# A nanobody interface with the putative monooxygenase YcnE

The starting design was a nanobody (VHH) that sat against the putative monooxygenase YcnE from Alphaproteobacteria, with its CDR3 loop lying between target helices and strands and its CDR1 loop at one edge. All structures and binding outcomes described here were computed rather than measured.

Target sequence: MLIVTGTVEVSVEGVEKAAKAAQEMVAETVKEPGCLIYEFSQILGHANRFRVYEEWQDQAALEAHFSAPHMAAFQAVLGEVGVTSSDIYRVAGGEKQPLR

Starting design: EVQLVESGGGLVQPGGSLRLSCAASGFTFSNYWMSWVRQAPGKGLEWIGRIDLKGDTDYNPSLKSLVTISRDNSKNTLYLQMNSLRAEDTATYYCARIFLLYINVPPDDLSLLDYWGQGTTVTVSS

Residues are numbered sequentially along each chain, not by an antibody scheme. In CDR3, Phe99 rested on target Met71 and Gln75, while Leu100 lay against target Leu78 and Val83 and made a backbone hydrogen bond to Gln75. Leu101 reached target Val8, Phe74, Leu78 and Ile88, with its backbone hydrogen-bonded to Ser86. Tyr102 met target Phe66 and Ile88. Ile103 and Asn104 followed the target strand at Ser86, and Asn104 also hydrogen-bonded to target Asp87. In CDR1, Asn31 touched target Gly82 and hydrogen-bonded to the backbone of Gly79, which binder Tyr32 covered.

## The aromatic contacts and the middle of CDR3

When Tyr32Ile and Tyr102Glu were put into the binder together, predicted affinity fell far below that of the starting design. The tyrosines had covered target Gly79, Phe66 and Ile88, and without them the binder could not be placed reliably. Losing the rings and bringing a charge to hydrophobic residues could each have been costly, but this variant did not separate the effects.

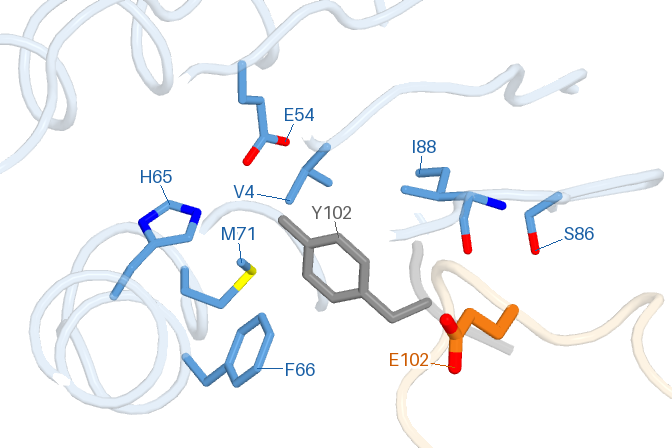
Tyr102Glu near target Glu54, His65, Phe66 and Ile88, with the old side chain in gray, the new one in orange and target residues in blue. The close-ups each come from a single predicted structure, whose polar contacts are dashed; the text follows the consensus of the predictions, so the two can differ.

Binding was next examined for the Tyr102Thr variant, and the result was a predicted loss relative to the starting design. No dependable model of the complex emerged. Threonine keeps a hydroxyl group, but it is probably too short to span target Phe66 and Ile88 as the tyrosine ring had.

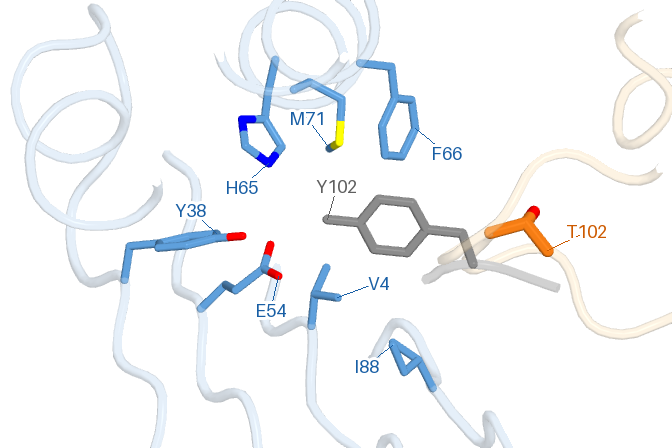
Tyr102Thr with target Glu54, His65, Phe66, Met71 and Ile88.

Computed against the starting design, Ile103Leu was flat for binding. Both isomers leaned on target Ser86, which suggested that this contact was indifferent to where the side chain branched. Isoleucine was retained.

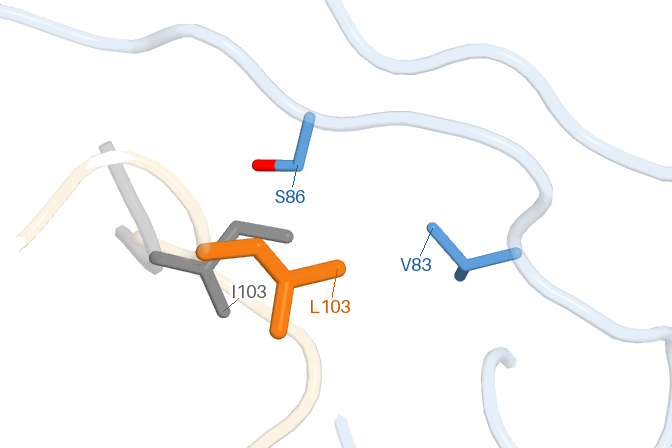
Ile103Leu beside target Val83 and Ser86.

The reading on Tyr32Ile alone was a loss in expected affinity. Tyrosine had lain over target Gly79, whereas the isoleucine variant had no well-defined position on the target. Glycine leaves the helix backbone exposed, and a flat ring plausibly covers such a surface better than a branched chain. The loss was smaller than in the first variant, implying that Tyr102Glu had added damage of its own.

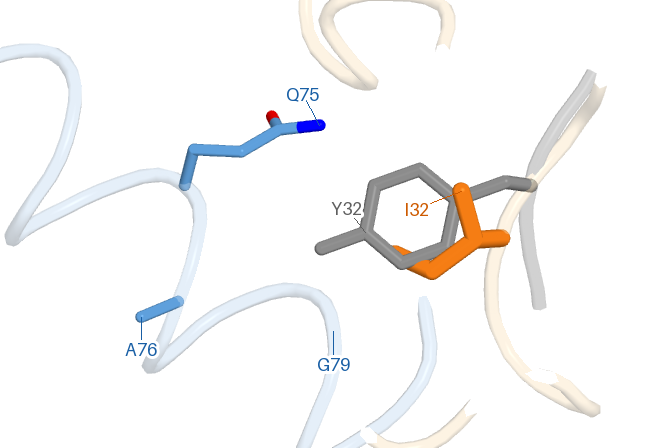
Tyr32Ile facing target Gln75, Ala76 and Gly79.

When Leu100Phe and Leu101Ala were introduced together, modelled affinity fell, and the starting design remained the best so far. The leucines had occupied the hydrophobic surface around target Val8, Phe74, Leu78, Val83 and Ile88. The new complex was too uncertain to show whether added bulk at position 100, a gap at position 101, or both were responsible.

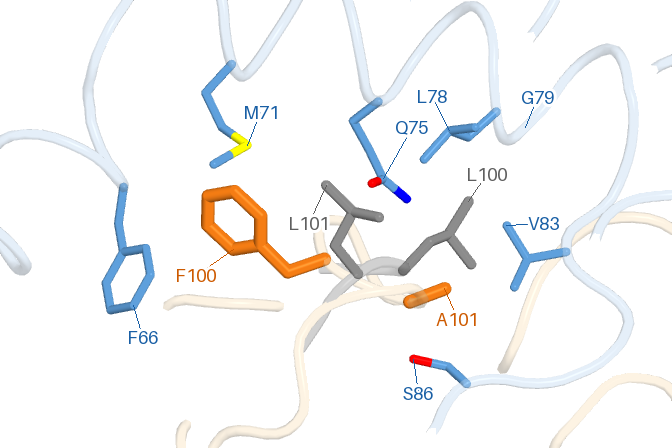
Leu100Phe and Leu101Ala among target Met71, Gln75, Leu78, Val83 and Ser86.

## The periphery of the loops

For the Ser111Ala variant, predicted binding was at parity with the starting design. Neither side chain made a lasting contact with the target, so the hydroxyl apparently mattered little. Binder Asn104 picked up a contact with target Ile88 without evident benefit, and the replacement was not kept.

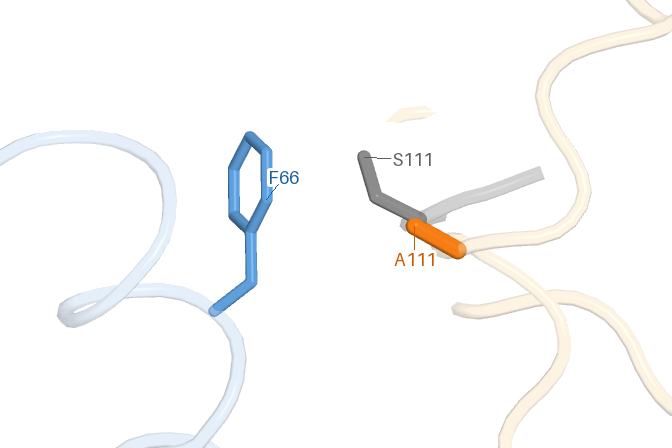
Ser111Ala shown with target Phe66.

Compared with the same design, Thr28Val was neutral for computed binding. Threonine only grazed target Gly79, as did the similarly shaped valine. Exchanging a hydroxyl for a methyl group at this edge of CDR1 seemed to change little, and threonine stayed.

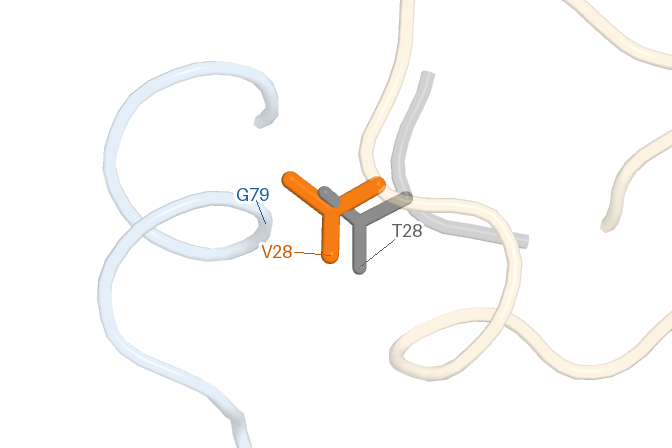
Thr28Val near target Gly79.

The prediction for Asp109Asn was no real difference in affinity. Neither residue engaged the target steadily, which may explain why removing the negative charge had so little effect. The starting design was again carried forward.

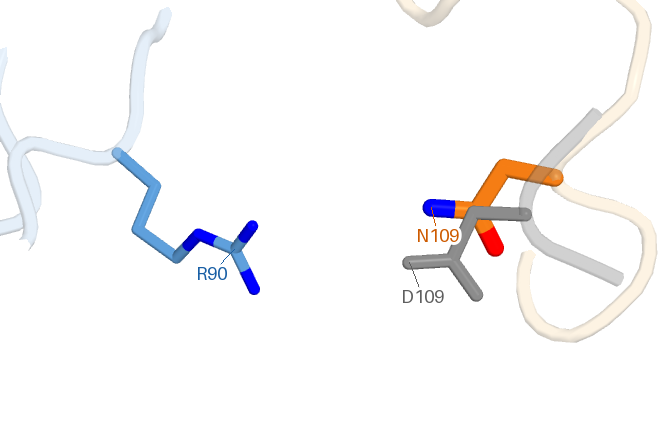
Asp109Asn shown with target Arg90.

## The helix face and the adjoining hydrophobic surface

When Tyr32Trp was put into the binder, predicted affinity rose, and this variant became the best design so far. Tryptophan preserved the contact with target Gly79 and extended to Gln75, one helical turn away. Together with the isoleucine result, this suggested that position 32 benefited from a broad, flat ring lying along the helix.

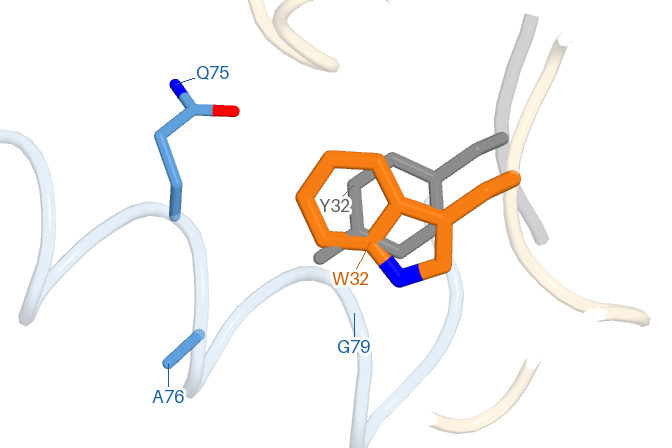
Tyr32Trp against target Gln75, Ala76 and Gly79.

Binding was then examined for Leu100Trp, and the result was a large predicted loss relative to the best design so far. Leucine had fitted against target Leu78 and Val83 while its backbone bonded to Gln75. With tryptophan, no reliable bound arrangement was found, perhaps because the indole was too large for that space.

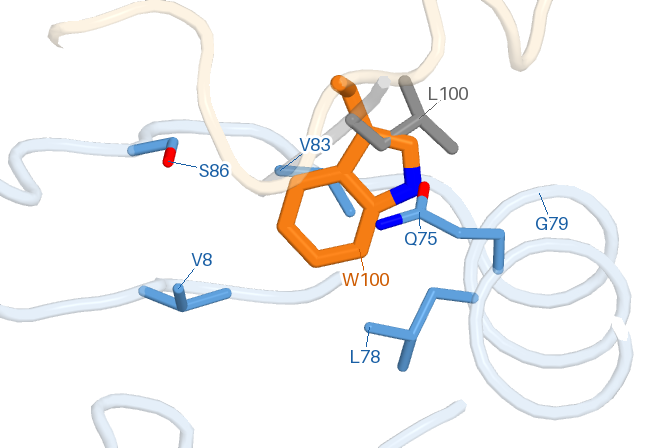
Leu100Trp among target Val8, Gln75, Leu78 and Val83.

Computed against the same design, Leu100Phe was negative for binding. Phenylalanine kept the contacts of leucine and also touched target Gly79, but its neighbours paid for it. Binder Leu101 lost its contact with target Val8 and its backbone hydrogen bond to Ser86, and binder Tyr102 parted from target Ile88. A ring at position 100 thus appeared to displace the adjoining loop, consistent with the heavier penalty for tryptophan. Leucine was retained.

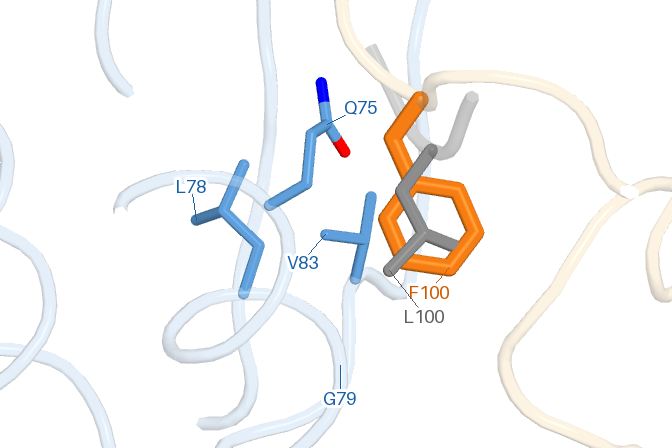
Leu100Phe with target Gln75, Leu78, Gly79 and Val83.

The reading on Phe99Asn was a large gain in expected affinity, and it joined Trp32 in the best design so far. Phenylalanine had by then been touching target Phe66, Met71 and Gln75. Asparagine stayed against Gln75 alone and formed a hydrogen bond with it, while binder Asn104 no longer rested on target Ser86. An amide can both donate and accept hydrogen bonds, and that match with glutamine apparently outweighed the hydrophobic contact given up. The smaller residue may also have left the loop more room to settle.

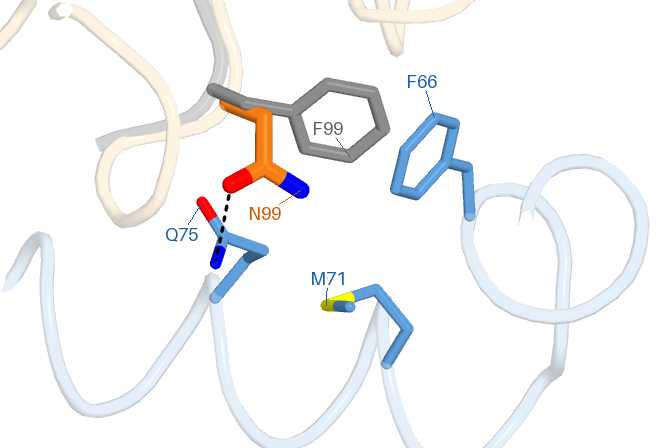
Phe99Asn beside target Phe66, Met71 and Gln75.

When Leu101Asp was introduced into this design, modelled affinity fell sharply, and the replacement was discarded. Leucine had been surrounded by target Val8, Met71, Phe74, Leu78 and Ile88, with its backbone bonded to Ser86. The aspartate variant could not be positioned with confidence. Burying a carboxylate among these nonpolar side chains would strip it of water without supplying a partner, a likely reason for the loss.

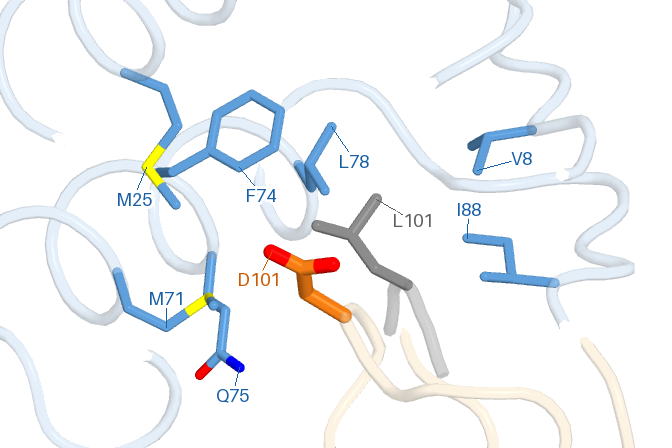
Leu101Asp among target Val8, Met71, Phe74, Leu78 and Ile88.

## Across the helices and the strand from Ser86 to Arg90

For the variant combining Asn99Phe and Val105Ala, the result was a predicted loss of binding relative to the best design so far. The restored phenylalanine lay on target Met71 and Gln75 but lacked the hydrogen bond, and alanine gave up the glancing contact of valine with target Ile88. The earlier single replacement at position 99 pointed to the reversion as the likely cause, leaving the effect of alanine unresolved. Neither was kept.

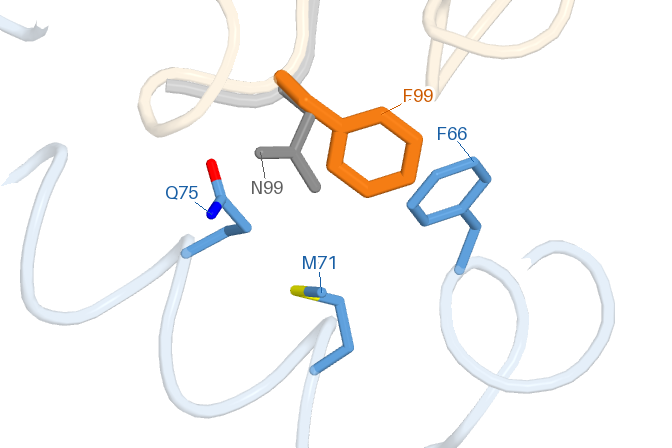
Asn99Phe with target Phe66, Met71 and Gln75.

Computed against the same design, Trp32Tyr with Ile103Pro was strongly negative for binding. Tyrosine still covered target Gly79, but exchanged the packing against Gln75 for a hydrogen bond to its backbone. Proline touched target Ser86 just as isoleucine had, so the contacts did not explain the size of the loss. It exceeded the earlier gain from tryptophan, suggesting that proline, which constrains the backbone and lacks an amide hydrogen, carried its own cost. Both replacements were set aside.

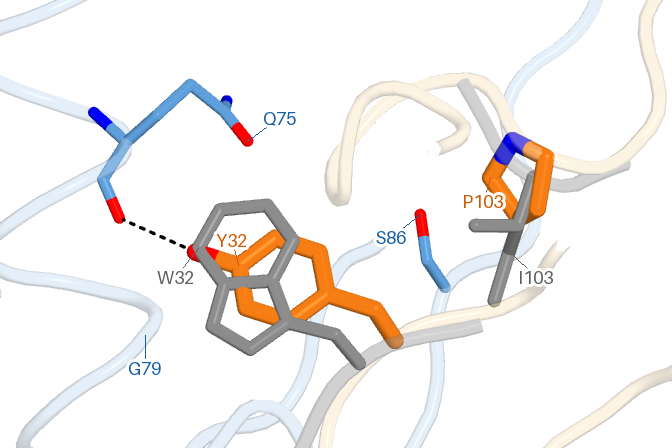
Trp32Tyr and Ile103Pro with target Gln75, Gly79 and Ser86.

The prediction for Asn31Gly with Leu100Ser was a large loss in affinity, leaving the best design so far unchanged. Glycine lacked the hydrogen bond to the backbone of target Gly79 and only brushed that region. Serine kept the backbone bond to target Gln75 and still met Leu78 and Val83, although a small polar side chain would be expected to cover them poorly. Elsewhere, binder Tyr102 lost contact with target Met71. Binder Trp33 gained a hydrogen bond to the backbone of target Val83, and binder Leu53 and Ile103 reached target Gly82 and Ser85, respectively. These additions did not compensate, and the loss could not be assigned to either replacement alone.

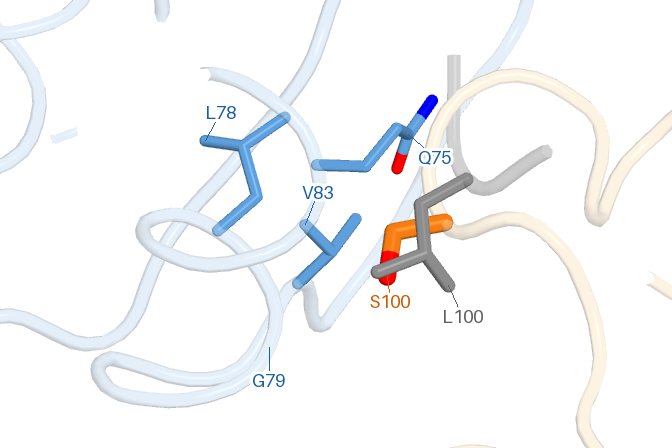
Leu100Ser near target Gln75, Leu78, Gly79 and Val83.

When Val105Leu and Pro106Asp were put into the binder, predicted affinity rose, and both were carried forward. Valine had only skimmed target Ile88, whereas the longer leucine lay against Phe66, Tyr89 and Arg90. Proline had made no stable contact, but aspartate formed a salt bridge with target Arg90. Binder Asn104 lost its hydrogen bond to target Asp87. The added packing and the charge pairing were both plausible sources of the gain, but neither replacement was tested alone.

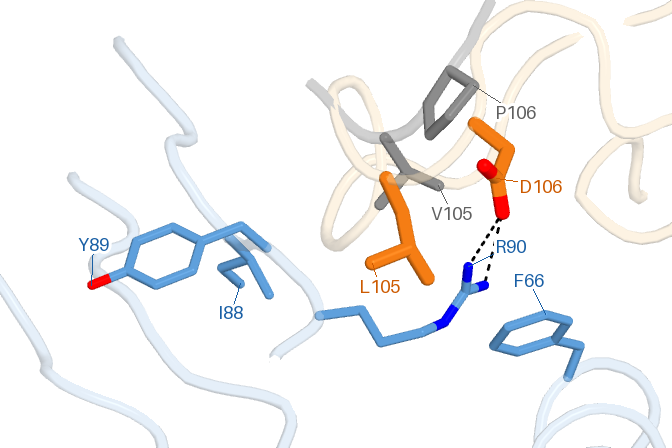
Val105Leu and Pro106Asp with target Phe66, Ile88, Tyr89 and Arg90.

## The interface as a whole

The best design overall carried Tyr32Trp, Phe99Asn, Val105Leu and Pro106Asp. It was predicted to bind far better than the starting design, and its interface was modelled with confidence.

Final design: EVQLVESGGGLVQPGGSLRLSCAASGFTFSNWWMSWVRQAPGKGLEWIGRIDLKGDTDYNPSLKSLVTISRDNSKNTLYLQMNSLRAEDTATYYCARINLLYINLDPDDLSLLDYWGQGTTVTVSS

In this complex, binder Leu101 contacted target Val8, Phe40 and Ile88. Binder Tyr102 lay among target Val4, Phe66, Met71 and Ile88 and hydrogen-bonded to Glu54 and His65. Binder Asn104 bonded to the backbone of target Ser86, and binder Leu112 rested on target Phe66. Binder Asp109 sat close to target Glu63, a possible source of repulsion.

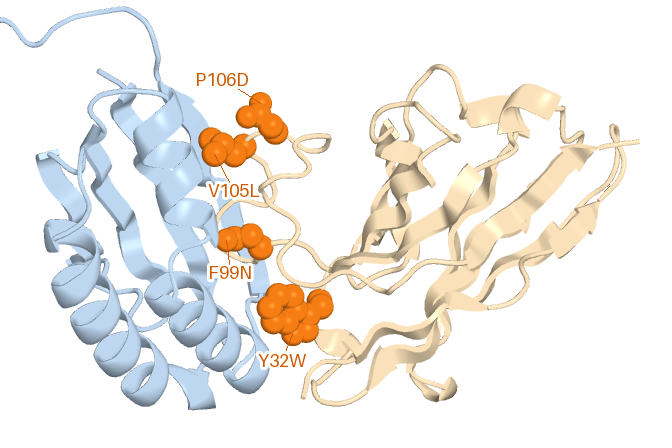
The final complex, with the target in pale blue, the binder in pale orange and side chains that differ from the start as orange spheres.

The predictions favored a binder anchored by CDR3 positions 100 to 102: leucine at 100 against target Leu78 and Val83, leucine at 101 in the hydrophobic surface around target Val8 and Ile88, and tyrosine at 102, offering both a ring and a hydroxyl. Backbone hydrogen bonds to target Gln75 and Ser86 accompanied this core. Around it, they favored a broad aromatic at 32 over target Gln75 and Gly79, a small amide at 99 to pair with Gln75, and, as a pair, leucine at 105 and aspartate at 106 facing target Phe66 and Arg90. Conservative replacements at 28, 103, 109 and 111 made little difference where they were tested. The predictions argued against aromatic bulk at 100, a negative charge at 101 and removal of the ring at 32 or 102. Less certainly, because they appeared only in combination, proline at 103 and glycine at 31 with serine at 100 were also disfavored.